This nanobody starts out resting against 4-hydroxy-4-methyl-2-oxoglutarate aldolase from Pseudoclavibacter, with its CDR2 loop on a short helix and its CDR3 loop along a neighboring glycine-rich stretch. The structures here are predicted, and each effect on binding is a computational judgment of the modelled interface, with nothing measured.

Target sequence: MTEKTDDVLTADLADDRTRPLRSVSSQLRSFGGRPRAHGPVHTLQLFEDNSLLREALSQPGEGRVLVVDAGGSLRRAVMGGDLAELAARSGWAGVLIAGAVRDTVEIAHAAVHVKALGSQPVPTVKRGQGVAGEPIRFLDVEVRPGDWVASDEDGVVFLDQAPER

Starting nanobody, numbered sequentially along the chain: QVQLVESGGGLVQAGGSLRLSCAASGLTSSTYTTGWFRQAPGKEREFVAAIPWTGSTYYADSVKGRFTISRDNSKNTQYLQMNSLKPEDTAVYYCAAVTKLAVGLSKYYDYWGQGTQVTVSS

Structure prediction before any mutation:
């Protein structure tokens, strides 16, 4: 049998000392319908508005993970149930958010991995500012477009490129 | 080489309208964000409007409801329809573009036109 697990476990990646690995120290909560994701990184930096999050998620995900610097704030949510469904439909493997989400029951039904710092029922309503495809600081970790990420029950780790098997 | 060429600026009385155009050349794909910034004398360049290839539109609060941005991907041209113009709209208007999603800050944009003057008389 040539069966091959799709699981890429963060603890296993951390055991391999032959390559640089950056682990997120901050605690993230899982909200999405998928407990794990891995893939190439696409970045997004948001500034007081979630409109670019909708734009980014409407693009073909191609198995990528969108890593979002939303400022780390729990004062307003940048993602709700509609965007989680959009991420799933568009083929994103996951969305990791340094910020808050809402509609957590709906997000839990979406076929996508979602992590965030927490939940907040109040949405952002500010004018859009932000950029996709730039280096960001995701919590305590520098993240670049083209990096690779794995996220599971134990945490989130970034590599410079996809691991070999 | 990417070039952006603005047209349509000029002098107009308050309450009037102008339509700015920005023709892009040298971009090999329509997957870019394009938009407008403006700079009045002695002020920082400020965001006016943007339209990524997805067709969504973004506006500064000061122009929302009065200005409309649109694009024609077949011509690599975008337009800014400016209605109900006020003296405060007087500025040099710059077309800008970048091959990623970007809204709000001039530092996100890689390509810039030379600018076109808009003057709104009271």

In CDR2, Thr54, Ser56 and Tyr58 all hydrogen bond to the target's Glu55, and Trp53 meets the target's Gln59. In CDR3, Lys100 forms a salt bridge with the target's Glu134, while Leu101 and Val103 make backbone hydrogen bonds to its Ala132 and Gly130. The nanobody's Ala102 and Tyr108 lie against the target's Val131. Each mutant is built on, and compared with, the best design so far, called the parent.

L105W/Y108W, which puts two tryptophans into CDR3, is predicted to be harmful. Leu105 only grazed the target's Gln129, and the tryptophan finds no lasting contact. Trp108 keeps the target's Val131 and reaches Glu134 but gives up Gly130, while the nanobody's Lys100 loses Val131. The extra bulk seems to reshuffle contacts without improving the fit.

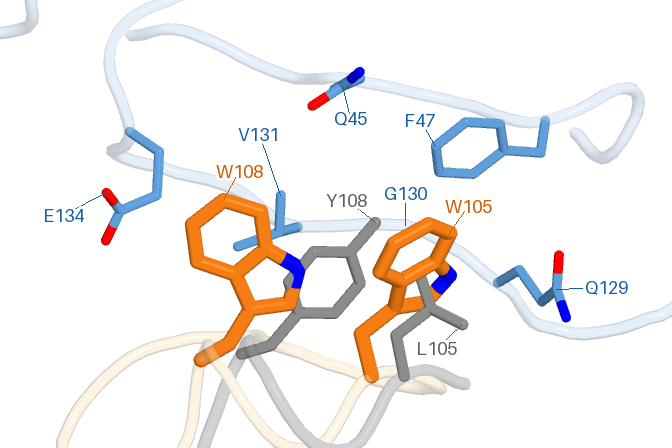
L105W/Y108W near target residues Gln129, Gly130, Val131 and Glu134, with old side chains in gray, new ones in orange and the target in blue. Each close-up shows one of several predicted models, with close polar atoms joined by dashes; the discussion ignores those that don't recur across predictions.

The prediction for Y58F/Y108L is that it is harmful. Phe58 still lies against the target's Ser51 and Glu55 and adds its Leu52, but has no hydroxyl to bond with Glu55. Leu108 holds the target's Val131 and lets go of Gly130. Either tyrosine could account for the loss.

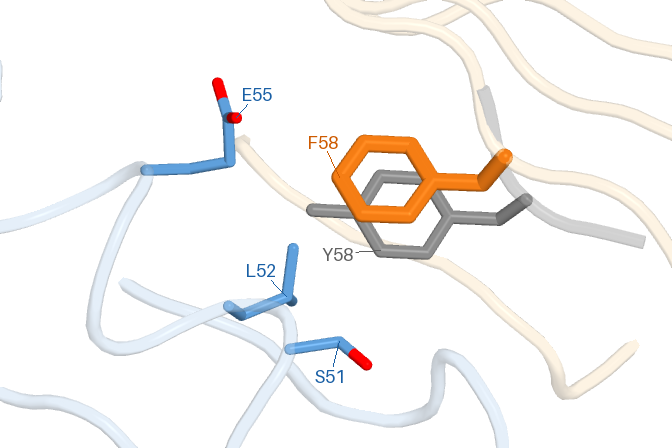
Y58F beside the target's Ser51, Leu52 and Glu55.

S56G/Y58S shrinks two CDR2 side chains and is predicted to be harmless, with about the same result as the parent. Both positions lose their hydrogen bonds to the target's Glu55, and Ser58 only brushes its Ser51. The nanobody's Thr54 gains a contact with the target's Gln59, but the contacts do not really explain this tolerance. The parent stays as it is.

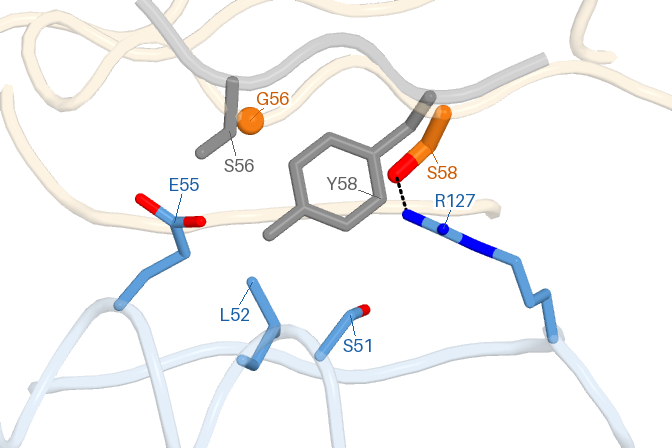
S56G/Y58S with the target's Ser51, Leu52, Glu55 and Arg127.

L101V, in CDR3, is predicted to be harmful, and the mutant cannot be placed on the target with confidence. Leu101 rests on the target's Glu55 and Ala56 while its backbone bonds to Ala132, linking helix and loop. Valine is shorter and branches right beside the backbone, so it may be unable to do both jobs.

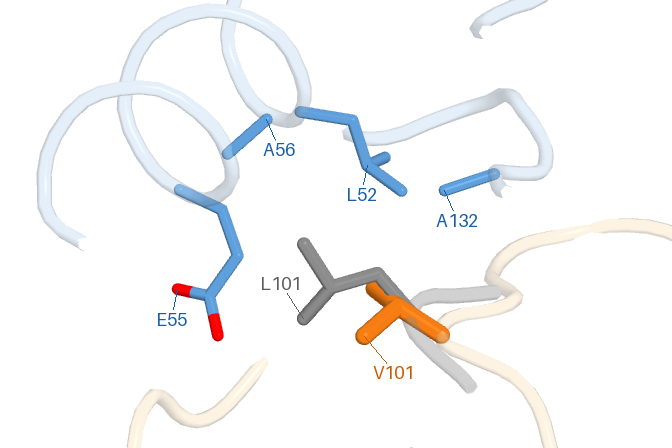
L101V among the target's Leu52, Glu55, Ala56 and Ala132.

Y58I on its own is also expected to be harmful. The tyrosine touched the target's Ser51 and hydrogen bonded to Glu55, whereas isoleucine keeps no stable contact. Since serine was tolerated here alongside S56G, the lost bond is unlikely to be the whole story. A branched, nonpolar side chain may simply suit this polar spot poorly.

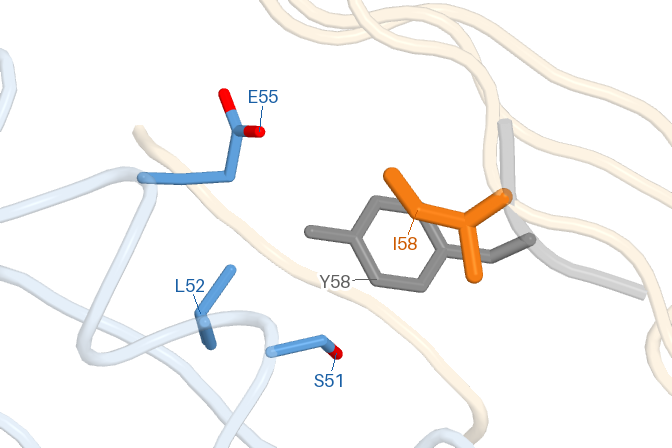
Y58I next to the target's Ser51, Leu52 and Glu55.

P52L/G104R changes one residue in each loop and is predicted to be helpful. The nanobody's Pro52 hardly reached the target's Glu55, and leucine now sits against it. Gly104 only skimmed the target's loop, but arginine lies along Gly128 and hydrogen bonds to the backbone of Arg127. Glycine leaves the target's main chain exposed, which plausibly suits a long hydrogen bond donor.

The surroundings adjust too. Tyr58, Leu101 and Tyr108 gain contacts with the target's Gly128, Leu52 and Glu134 respectively, while Val103 loses its backbone bond to the target's Gly130. The credit cannot be divided between the two mutations, and both go forward in the new parent.

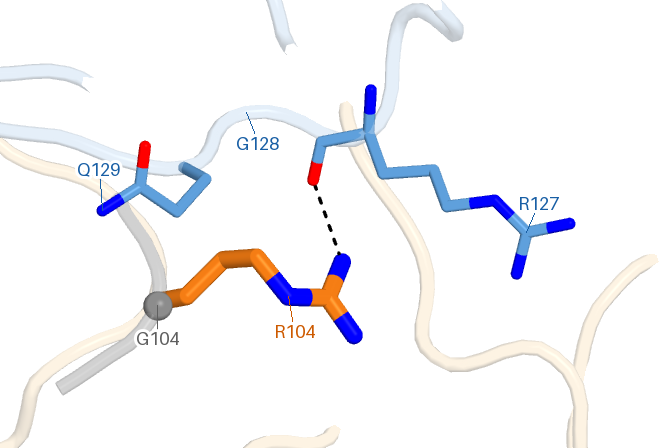
G104R alongside the target's Arg127, Gly128 and Gln129.

Swapping that new leucine for its isomer, L52I, is predicted to be very harmful. Isoleucine still touches the target's Glu55, so the contacts do not explain the drop. Branching nearer the backbone may disturb the shape of CDR2.

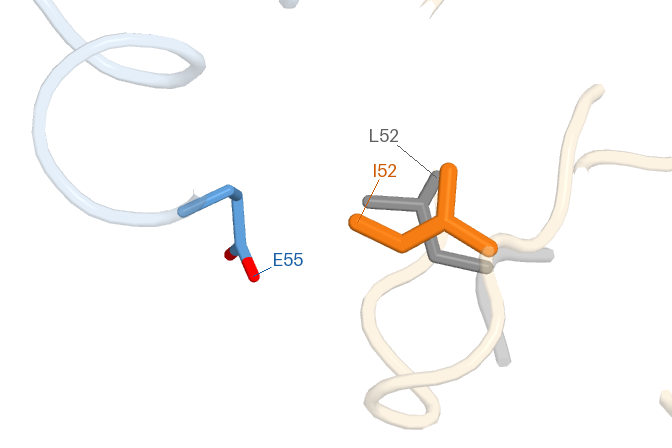
L52I beside the target's Glu55.

L52Q/R104S comes out as harmful in the prediction. The nanobody's Gln52 makes only glancing contact with the target's Glu55, and Thr54 loses its hydrogen bond to that residue. Ser104 trades the bond to the target's Arg127 backbone for bonds to the Gly128 backbone. These, and new contacts from the nanobody's Asp61 and Leu105, apparently do not make up for what is lost.

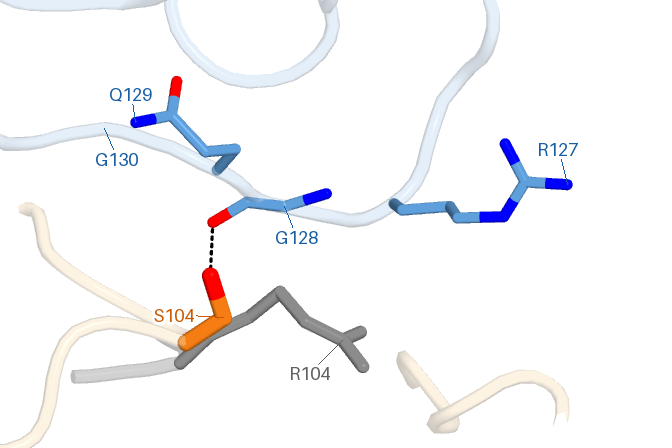
R104S with the target's Arg127, Gly128, Gln129 and Gly130.

For L52N/Y58L, both in CDR2, the predicted effect is severely harmful, and no reliable binding arrangement emerges. In the parent, both positions meet the target's Glu55, and Tyr58 also spans its Ser51, Arg127 and Gly128. A small polar residue at 52 and a nonpolar one at 58 may undo that fit, though this pair cannot show which matters more.

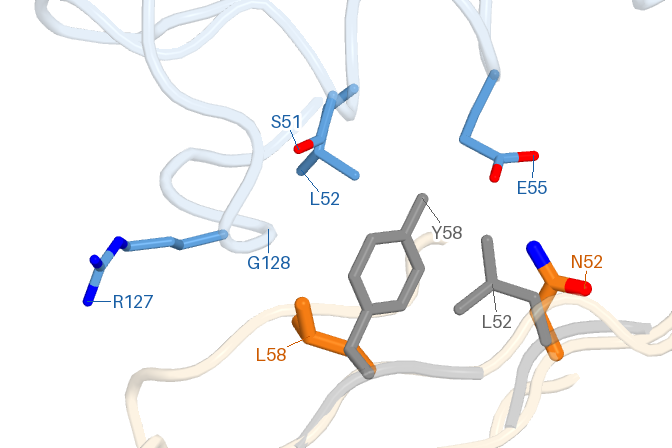
L52N/Y58L laid onto the parent's pose, near the target's Ser51, Glu55, Arg127 and Gly128.

T54Y/S56R enlarges two CDR2 residues and is predicted to be harmful. The contacts look attractive: Tyr54 keeps a hydrogen bond to the target's Glu55, Arg56 turns its position's hydrogen bond into a salt bridge, and CDR3 gains contacts too. They do not account for the result. Two large, flexible side chains around one glutamate may cost more in crowding than they return.

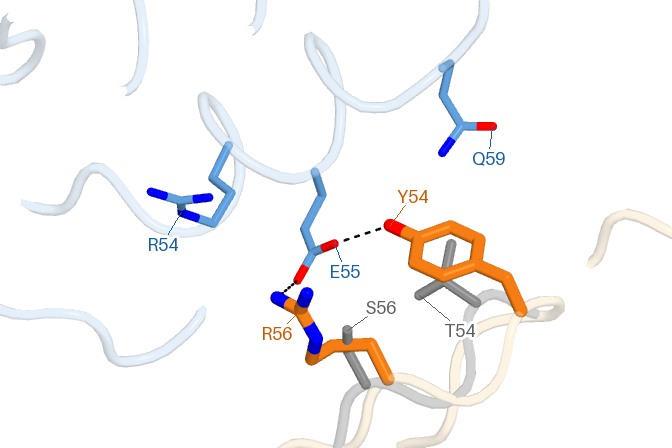
T54Y/S56R near the target's Arg54, Glu55 and Gln59.

V98S, near the base of CDR3, is predicted to be helpful. Neither valine nor serine makes lasting contact with the target, so any benefit is presumably indirect. A smaller, polar residue might let the loop settle more easily into its bound shape. Ser98 joins Leu52 and Arg104 in the parent.

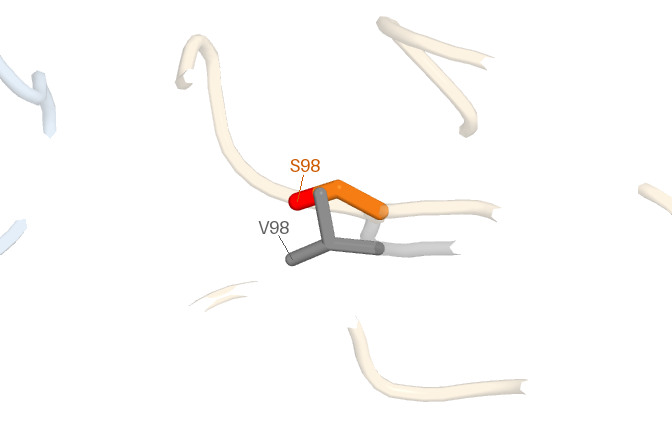
V98S, with no target residue close enough to be drawn.

V103M/R104E is expected to be highly harmful, leaving the nanobody without a dependable position on the target. Val103 sat against the target's Gly128, and Arg104 lay over Arg127 and Gly128 while bonding to the backbone. Glutamate's side chain cannot donate that bond, and methionine may be too long for valine's space. Either could be responsible.

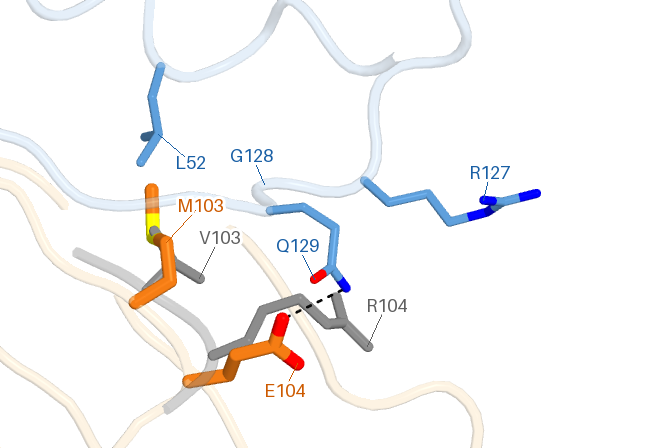
V103M/R104E with the target's Leu52, Arg127, Gly128 and Gln129.

Taken alone, Y58L is predicted to be very harmful, again with no trustworthy placement. Leucine has neither the hydroxyl that bonded to the target's Glu55 nor the flat ring that reached Ser51, Arg127 and Gly128. This echoes the isoleucine result and suggests that Y58L could have been enough to cause the drop seen with L52N/Y58L.

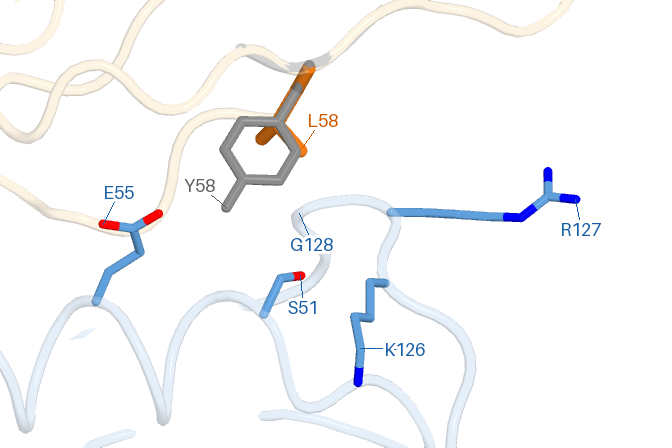
Y58L laid onto the parent's pose, among the target's Ser51, Glu55, Lys126, Arg127 and Gly128.

With K100W/L101I, the prediction is strongly harmful, and the complex cannot be modelled with confidence. Tryptophan lacks the charge that paired Lys100 with the target's Glu134. Isoleucine replaces a leucine nestled among the target's Leu52, Glu55, Ala56 and Ala132, and branches beside the backbone just as valine does. The two effects cannot be separated here.

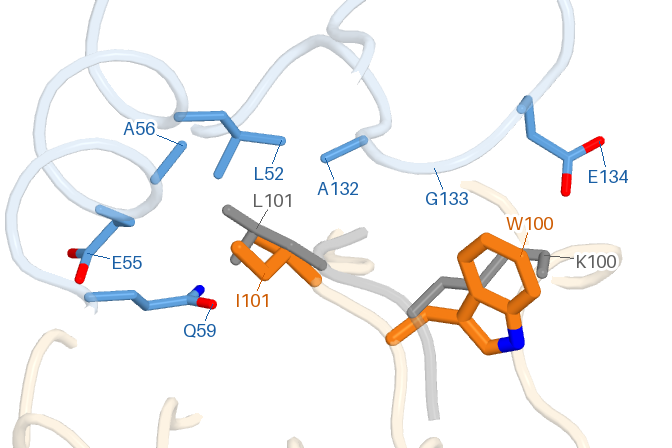
K100W/L101I laid onto the parent's pose, near the target's Leu52, Glu55, Ala56, Ala132 and Glu134.

Y108T, further along CDR3, is predicted to be harmful. The tyrosine covers the target's Val131 and Glu134, while threonine reaches only Val131. Lost coverage is a likely cause, although the earlier mutant containing Trp108 suggests that size alone is no guarantee.

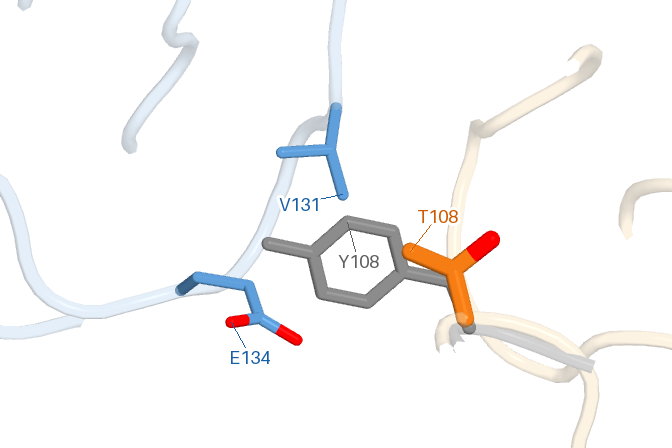
Y108T beside the target's Val131 and Glu134.

The single change V103N is predicted to be severely harmful, and the mutant finds no convincing way to sit on the target. Valine offered a compact, nonpolar surface to the target's Gly128. Asparagine is similar in size, but its amide may be left without hydrogen bond partners there.

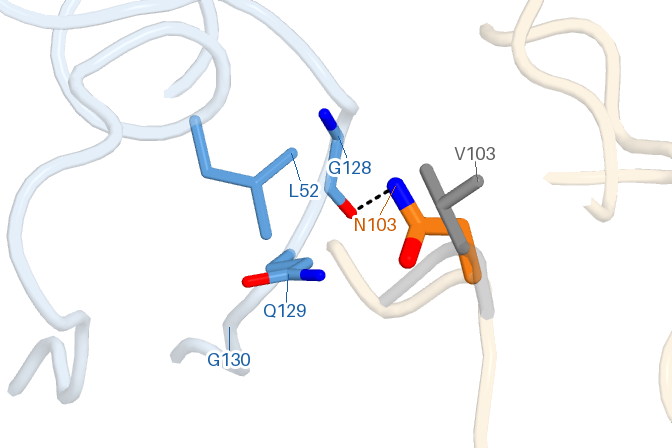
V103N among the target's Leu52, Gly128, Gln129 and Gly130.

Trimming a residue in each loop with T54A/Y108A is expected to be very harmful. Ala54 loses the hydrogen bond to the target's Glu55 and keeps no regular contact. Ala108 scarcely reaches the target's Val131 and no longer meets Glu134. Both loops give something up, so the two losses may add together.

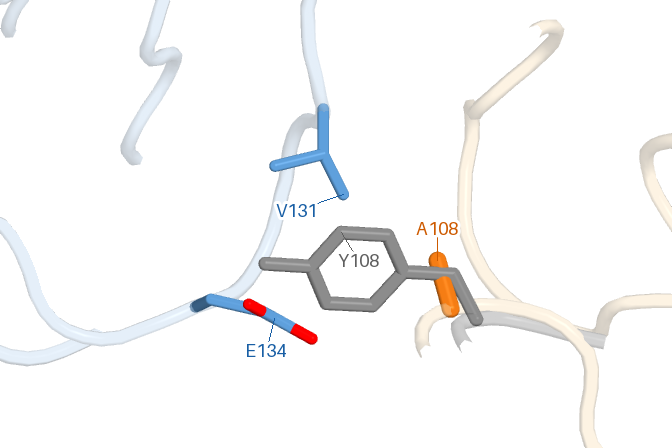
Y108A with the target's Val131 and Glu134.

The best design overall is P52L/V98S/G104R. It is predicted to be far better than the start, with moderate confidence in the modelled interface, which also includes a salt bridge from the nanobody's framework residue Asp61 to the target's Arg127.

Final nanobody: QVQLVESGGGLVQAGGSLRLSCAASGLTSSTYTTGWFRQAPGKEREFVAAILWTGSTYYADSVKGRFTISRDNSKNTQYLQMNSLKPEDTAVYYCAASTKLAVRLSKYYDYWGQGTQVTVSS

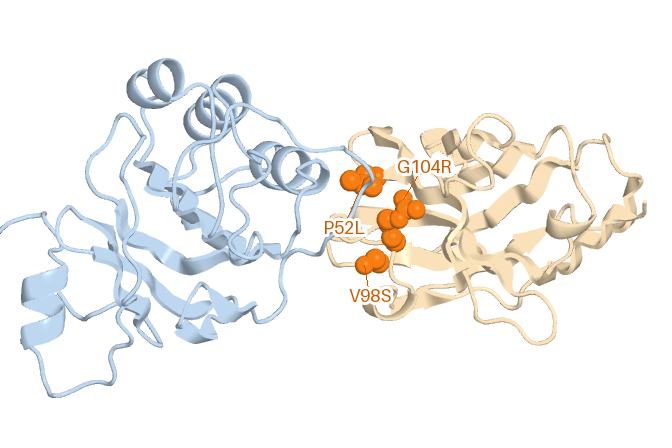
The whole final complex, with the target in pale blue, the nanobody in pale orange and the side chains that differ from the start as orange spheres.

The predictions favor a binder that grips both the target's helix around Glu55 and its loop from Arg127 to Glu134. In CDR2, that means leucine at 52, small hydroxyl side chains at 54 and 56, and tyrosine at 58, although Gly56 with Ser58 was tolerated in the starting design. In CDR3, they favor Leu101 linking helix and loop, a compact nonpolar Val103 against the target's Gly128, Arg104 bonding to the exposed backbone, and Tyr108 covering the target's Val131 and Glu134. Lys100 supplies a charge for that glutamate, though it was never changed alone, and serine is preferred to valine at 98, away from the target.

The predictions argue against branching beside the backbone at the nanobody's positions 52 and 101, leucine or isoleucine at 58, asparagine at 103, a small residue at 108, and bulky residues at 54 and 56 together. On this target, they appear to reward side chains of the right shape more than added contacts.